How can an antibody grip a surface where charged side chains crowd up against aromatic rings? Burying a charge costs it its water, while covering a ring takes a matching shape. This site on a bacterial toxin posed both problems to an antibody Fv.

The toxin sequence: MKYNWDIQKNELLKKERGITFERICVAIEQGRILDILEHPDKKTYGNQKLYVLEIDSYVWVVPFRDDEYSETRFLITAFPSRKLQKIYKRGNP

The starting Fv: VH: QVQLVQSGAEVKKPGASVKVSCKASGYNINYYSTNWMRQAPGQGLEWMGWINANGGGNTYADKFQGRVTFTLDTSISTAYMELSRLRSDDTAVYYCARLDTLDDFDYDVKWGQGTLVTVSS VL: DVVMTQSPLSLPVTLGQPASISCRSSQSLVDYIGNTYLHWYLQKPGQSPQLLIYLASKRAWGVPDRFSGSGSGTDFTLKISRVEAEDVGVYYCMQSLNLTDTFGQGTKLEIK

Predicted structure:
Amino acid sequence: MKYNWDIQKNELLKKERGITFERICVAIEQGRILDILEHPDKKTYGNQKLYVLEIDSYVWVVPFRDDEYSETRFLITAFPSRKLQKIYKRGNP
Amino acid sequence: QVQLVQSGAEVKKPGASVKVSCKASGYNINYYSTNWMRQAPGQGLEWMGWINANGGGNTYADKFQGRVTFTLDTSISTAYMELSRLRSDDTAVYYCARLDTLDDFDYDVKWGQGTLVTVSS
Amino acid sequence: DVVMTQSPLSLPVTLGQPASISCRSSQSLVDYIGNTYLHWYLQKPGQSPQLLIYLASKRAWGVPDRFSGSGSGTDFTLKISRVEAEDVGVYYCMQSLNLTDTFGQGTKLEIK
Repeated sequence: MKYNWDIQKNELLKKERGITFERICVAIEQGRILDILEHPDKKTYGNQKLYVLEIDSYVWVVPFRDDEYSETRFLITAFPSRKLQKIYKRGNP
Repeated sequence: QVQLVQSGAEVKKPGASVKVSCKASGYNINYYSTNWMRQAPGQGLEWMGWINANGGGNTYADKFQGRVTFTLDTSISTAYMELSRLRSDDTAVYYCARLDTLDDFDYDVKWGQGTLVTVSS
Repeated sequence: DVVMTQSPLSLPVTLGQPASISCRSSQSLVDYIGNTYLHWYLQKPGQSPQLLIYLASKRAWGVPDRFSGSGSGTDFTLKISRVEAEDVGVYYCMQSLNLTDTFGQGTKLEIK
């Protein structure tokens, strides 16, 4: 599985949320996947799924899409989830 | 609801320093950058920089490099901006803000109420 | 830094009429997947700025649908289909593409 992302988005994620796609890839390779969900808005984002990851003891959500013709997974963005923290980790919202 | 509450107005003499506080509630300040802006009387908005606790670091706008310091006390969800060697043209309303508009999954934008800093001899 | 240029700087408008504000950036604000890092704020008299439009065309929560944003690349427009008294204030465009954010000069909207 190859991972790809927008370089500019990655810099903005570092700026705004203190997270990078490189750190996300490390978490995936370390088996820190708590779940993989379908995107709730299938009409608009039906080609997207969501990683639910544990990173530094907190829950992050990473929307992604796959290229069916290459084994490339495109990471779209990442955000910390207070809601999913309560569901998957309990105790540190 | 996300809120940012800033410290009160200050009057300073040229050459002094000022430290403005910005207390965040309704979100975890560790995971989102705090931006600082100012607005001189009758003038437009001027971005001063940002700070992030979660490994993002900080950036200062070139104009303020060497005079401004951003700090965080995450135990009380509070960001600070300290501006040194004040001049009369530093008279402005200073704002903190969360300006997260990266995507429509988790955007949120909130500004503090502003802190008037008056620099006069 | 990216330079943001607004026009007009002063915009007197008759109540109920449309208004349009332009913003031009010194470089493209689009990333390679098509996101446009251009945002519009309104600062009402005596208030902090509030977000109106993010990512060029997306309306922030609670913003009436008479506000719309458009544009891509370097040329952007904020439109108000019918100006109301509560729309008075200074409108700013702002770019967030780079590690440094920059605002336009502001456009003061007044009812004439």

Every structure here was computed, and every change in binding reflects how a prediction model judged the interface, with nothing measured. Antibody residues carry VH or VL and are numbered sequentially along each chain; unprefixed residues are the toxin's. Each mutant was built on, and compared with, the best design so far, called the reference.

## Mutant 1

We begin with VH Y32→F/D104→Y. The tyrosine had rested against R17 and P80, and the aspartate had hydrogen-bonded to Y45. Together, the changes decreased predicted affinity. No reliable pose emerged to explain why.

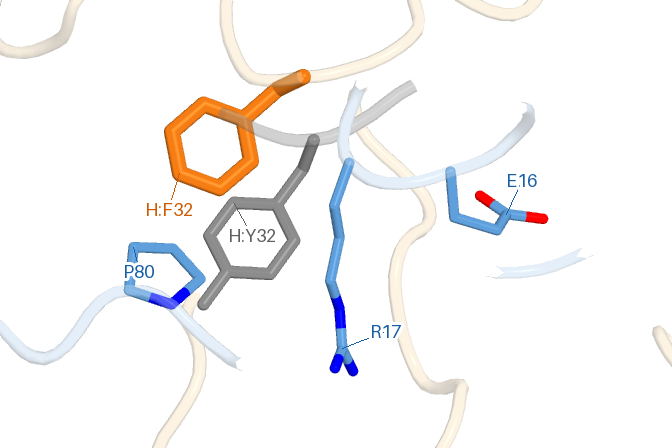
VH Y32→F near E16, R17 and P80, with the old side chain gray, the new one orange and toxin residues blue. In every panel, a dashed line is a polar contact in that particular model; the discussion ignores those that don't recur across predictions.

## Mutant 2

Next, VH D104→Y alone replaced the partner of Y45. The affinity prediction came back down, again without a trustworthy pose. This mutation was thus unfavorable by itself, perhaps because a bulky ring fitted poorly there.

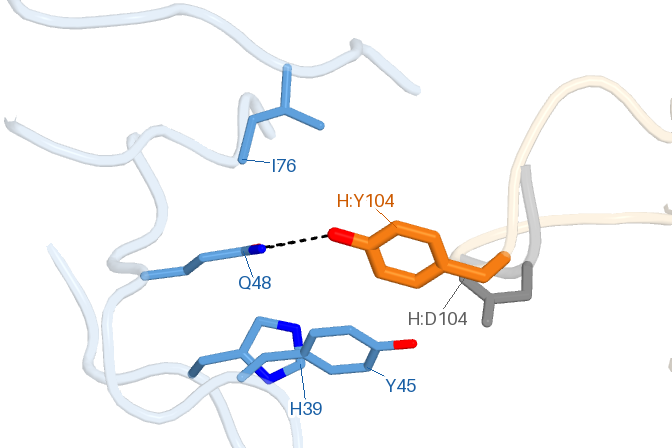
VH D104→Y among H39, Y45, Q48 and I76.

## Mutant 3

VL Y32→F removed the hydroxyl from a residue that touched D6 and F74 and bonded to D6 through its backbone. This mutant's predicted affinity was maintained, and the reference stayed. Phenylalanine kept the D6 contacts but left F74, suggesting that neither the hydroxyl nor that packing mattered much.

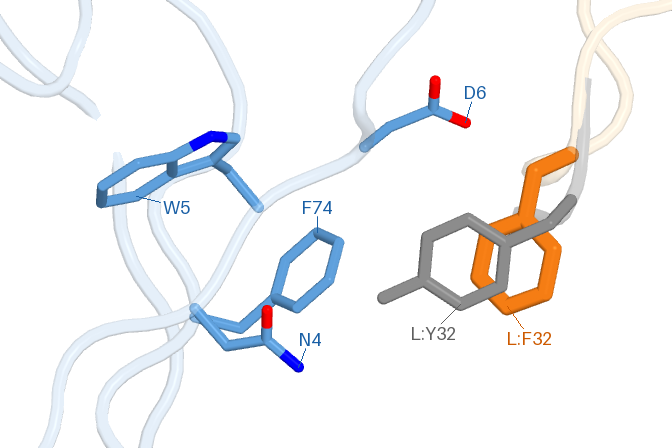
VL Y32→F beside D6 and F74.

## Mutant 4

VH S33→R/D103→T replaced a serine bonded to the backbone of K15 and E16, and an aspartate that paired with K9 and R17 and bonded to T77. With both applied, binding was expected to weaken sharply. There was no dependable pose, though crowding by arginine and lost salt bridges were both plausible causes.

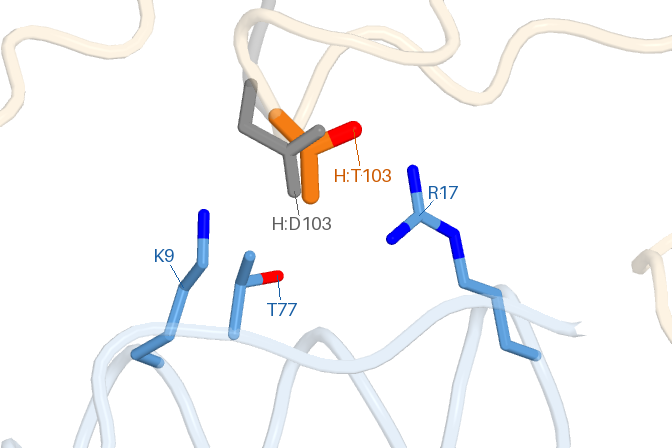
VH D103→T laid onto the earlier pose, with K9, R17 and T77.

## Mutant 5

In VH Y31→I/VL L97→F, the tyrosine had lain against Y58, W60 and P80, and the leucine against Q8, with a backbone hydrogen bond. Honestly, the prediction looked like an improvement, and this became the reference. Both new residues kept the same partners, so the contacts explained neither the gain nor which mutation supplied it.

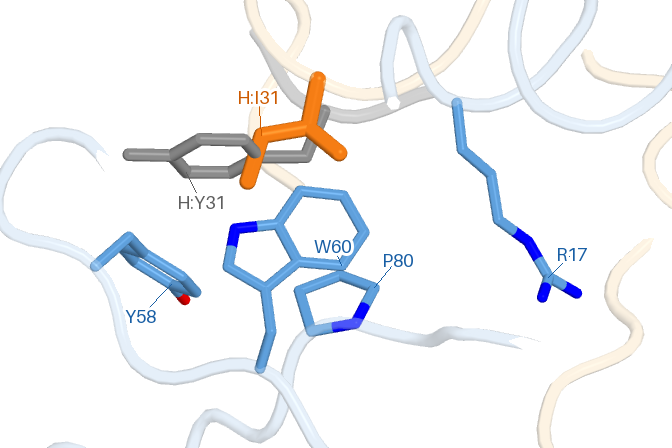
VH Y31→I facing Y58, W60 and P80.

## Mutant 6

VH N54→Y replaced a CDR-H2 asparagine then bonded to the backbone of G18. The change increased predicted affinity and was carried forward. Tyrosine spread across G18, D56, Y58 and W60 and hydrogen-bonded to D56. A ring with a polar tip apparently suited this aromatic patch with its acidic edge.

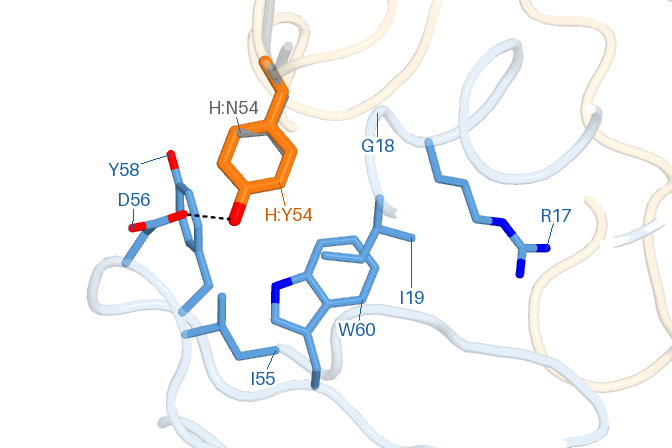
VH N54→Y with G18, D56, Y58 and W60.

## Mutant 7

VH I31→Y/F105→D restored tyrosine where isoleucine touched R17, Y58, W60 and P80, and removed a ring nestled among H39, P63, T77 and F79. The computed verdict on affinity was down. Tyrosine missed R17, and aspartate found no steady partner. Either reversing the earlier mutation or losing the ring could have been responsible.

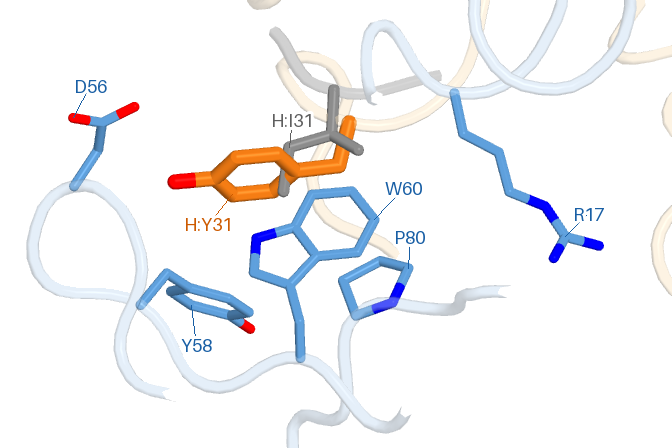
VH I31→Y near R17, Y58, W60 and P80.

## Mutant 8

VH D104→Y/VL L99→V changed an aspartate that now only grazed Y45 and a leucine lying against K15. The mutant's predicted affinity decreased. Tyrosine settled against Y45, while the shorter valine scarcely reached K15. That loss may have hurt, but the tyrosine had already been unfavorable alone.

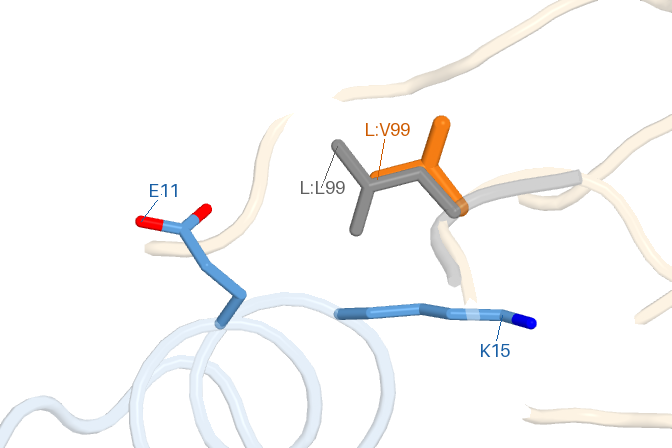
VL L99→V beside E11 and K15.

## Mutant 9

VH D100→R reversed a CDR-H3 charge that had formed a salt bridge with R17. Once it was applied, modelled binding weakened greatly. The new arginine merely brushed E16, and VH L102 and VH D103 lost R17 too. Repulsion between the arginines probably disturbed the neighboring contacts.

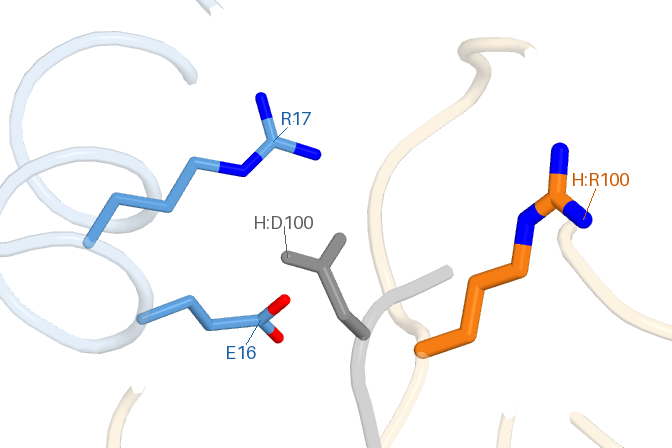
VH D100→R near E16 and R17.

## Mutant 10

VH G55→N added a side chain where glycine had skimmed K14 and G18. Frankly, this looked like a long step backward in the prediction. The pose shifted, leaving asparagine just within reach of I87 and Y88, and VH Y54 came off Y58 and W60. The loop may have needed glycine's small size or backbone freedom.

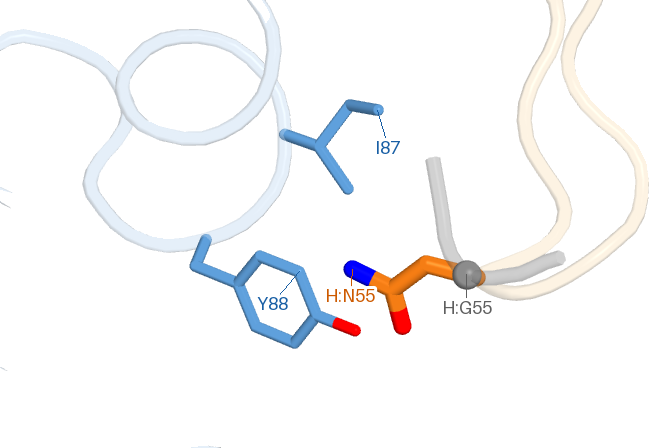
VH G55→N near I87 and Y88, with the old binder laid onto the new pose.

## Mutant 11

VL Y32→S/I33→T put small polar residues into CDR-L1, where both originals touched F74 and the tyrosine also engaged D6. The pair increased predicted affinity and joined the reference. Serine kept the backbone bond to D6 and added one from its side chain, while threonine still met F74. The added bond was a plausible reason, although neither mutation was tested alone.

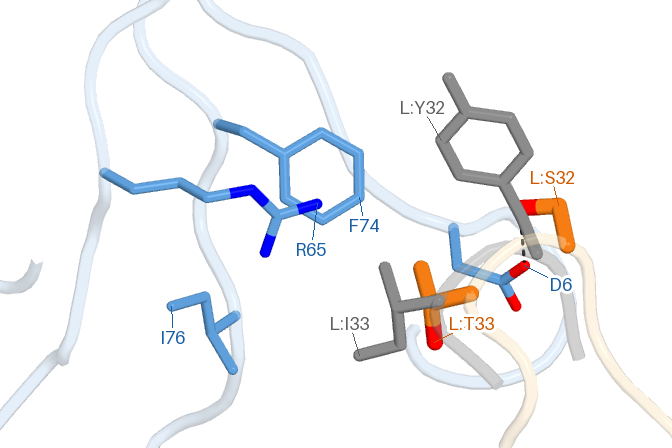
VL Y32→S/I33→T with D6, R65, F74 and I76.

## Mutant 12

VH N52→W enlarged a residue in only glancing contact with the stretch from K14 to G18. The affinity prediction came back far lower. Tryptophan pressed against K14 and K15, but VH Y54 lost D56 and VH I31 lost R17. Its bulk seemed to displace more useful neighbors.

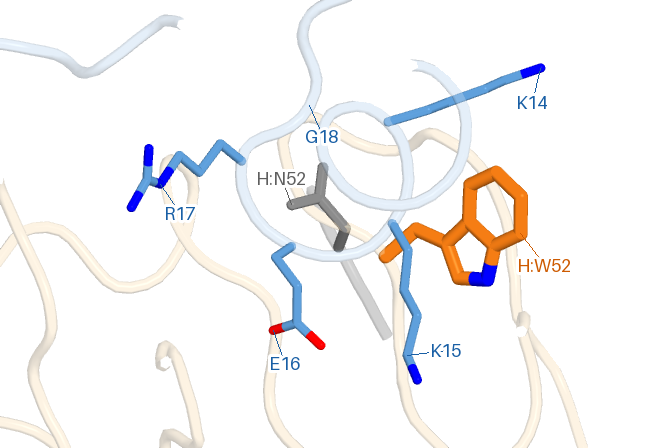
VH N52→W along K14 through G18.

## Mutant 13

VH D100→F/D104→L made hydrophobic the acids that had engaged R17 and Y45, respectively. This mutant's computed affinity fell steeply. Phenylalanine leaned on E16, leucine hardly met Y45, and VH L102 lost E16 and R17. As with arginine at VH position 100, the missing salt bridge was a likely contributor.

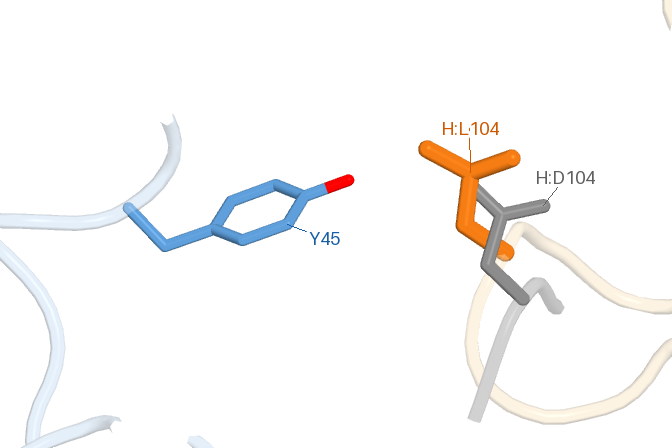
VH D104→L beside Y45.

## Mutant 14

VH Y54→I/F105→V removed two rings, one spanning G18, D56, Y58 and W60, the other H39, P63, T77 and F79. With these applied, binding was expected to weaken markedly. Isoleucine only brushed D56 and Y58, and valine retained just F79. The branched replacements were probably too short to cover these patches.

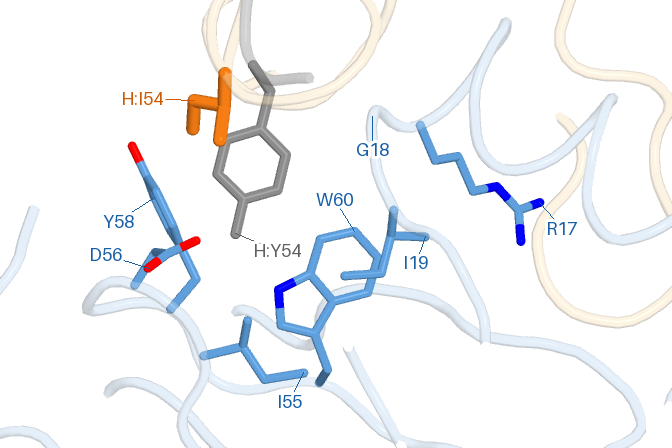
VH Y54→I facing G18, D56, Y58 and W60.

## Mutant 15

VH Y54→W/F105→W enlarged the rings on those same patches. Honestly, the prediction looked like a wash, and the reference stood. VH W54 kept the packing without the D56 hydrogen bond, while VH W105 traded T77 for P40 and L50. Larger aromatics seemed tolerable, though gains and losses may have cancelled.

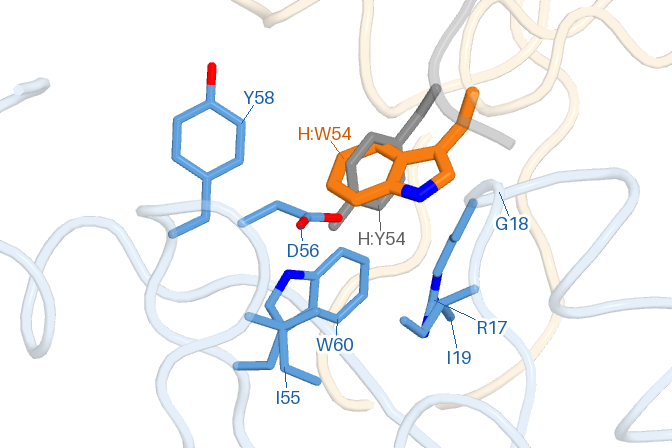
VH Y54→W among G18, D56, Y58 and W60.

## Mutant 16

VH F105→D/VL N98→V replaced the ring contacting H39, P63, T77 and F79, and an asparagine whose backbone bonded to K15. The changes left predicted affinity about the same and were not kept. Aspartate touched F79, valine grazed Q8, L12 and K15, and VH D103 regained a salt bridge with K9. That bridge may have compensated, but the ring was evidently dispensable in this setting.

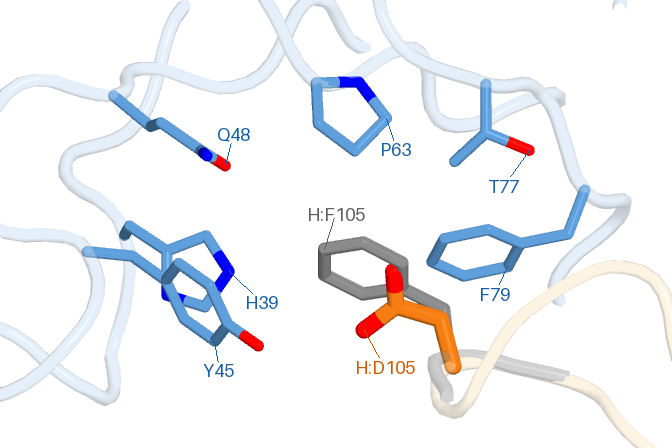
VH F105→D near H39, P63, T77 and F79.

## Mutant 17

VH Y54→R/D103→V replaced the tyrosine covering G18, D56, Y58 and W60, and the aspartate holding R17 and T77. The computed verdict on affinity was sharply down. Arginine paired with D56 and bonded to the G18 backbone, while valine had no lasting contact. Although VH D104 took over R17 and T77, the new bonds apparently could not replace the original packing and pairing.

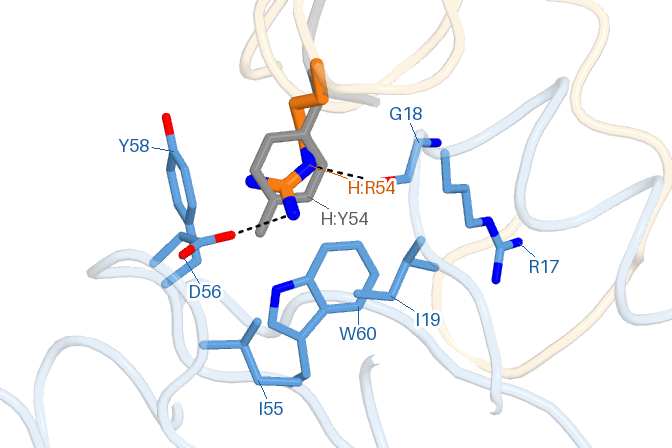
VH Y54→R with G18, D56, Y58 and W60.

## What the predictions favored

The best design was mutant 11, carrying VH Y31→I/N54→Y and VL Y32→S/I33→T/L97→F. Its interface was confidently modelled, and its predicted binding was far better than at the start.

Its sequence: VH: QVQLVQSGAEVKKPGASVKVSCKASGYNINIYSTNWMRQAPGQGLEWMGWINAYGGGNTYADKFQGRVTFTLDTSISTAYMELSRLRSDDTAVYYCARLDTLDDFDYDVKWGQGTLVTVSS VL: DVVMTQSPLSLPVTLGQPASISCRSSQSLVDSTGNTYLHWYLQKPGQSPQLLIYLASKRAWGVPDRFSGSGSGTDFTLKISRVEAEDVGVYYCMQSFNLTDTFGQGTKLEIK

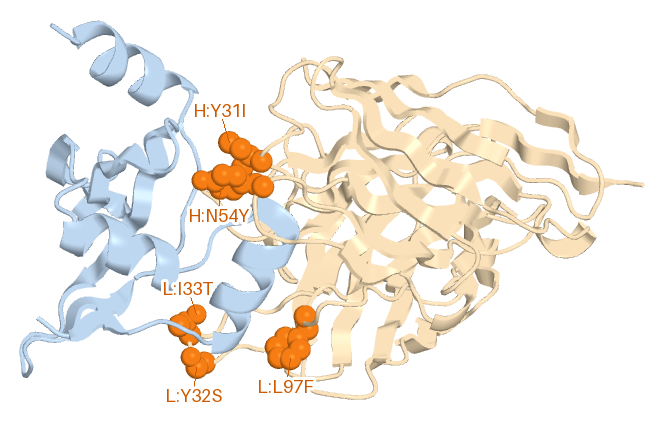
The final complex, with the toxin pale blue, the antibody pale orange and the mutated side chains as orange spheres.

So what did this toxin want? The predictions favored acids at VH D100 and VH D103 around R17, with hydrophobic VH L102 against the adjoining helix. They favored an aromatic at VH position 54 over Y58 and W60, beside VH I31, whose gain came jointly with VL F97. Near D6 and F74, they preferred the small polar pair VL S32 and VL T33. A ring at VH position 105 gave broad contact but was not always required.

The changes to avoid were enlarging VH G55, putting tryptophan at VH N52 or tyrosine at VH D104, and removing the acids facing R17. Keeping VH S33 small also looked prudent, though it was never tested alone. A mutation's new contacts always had to be weighed against those its neighbors lost.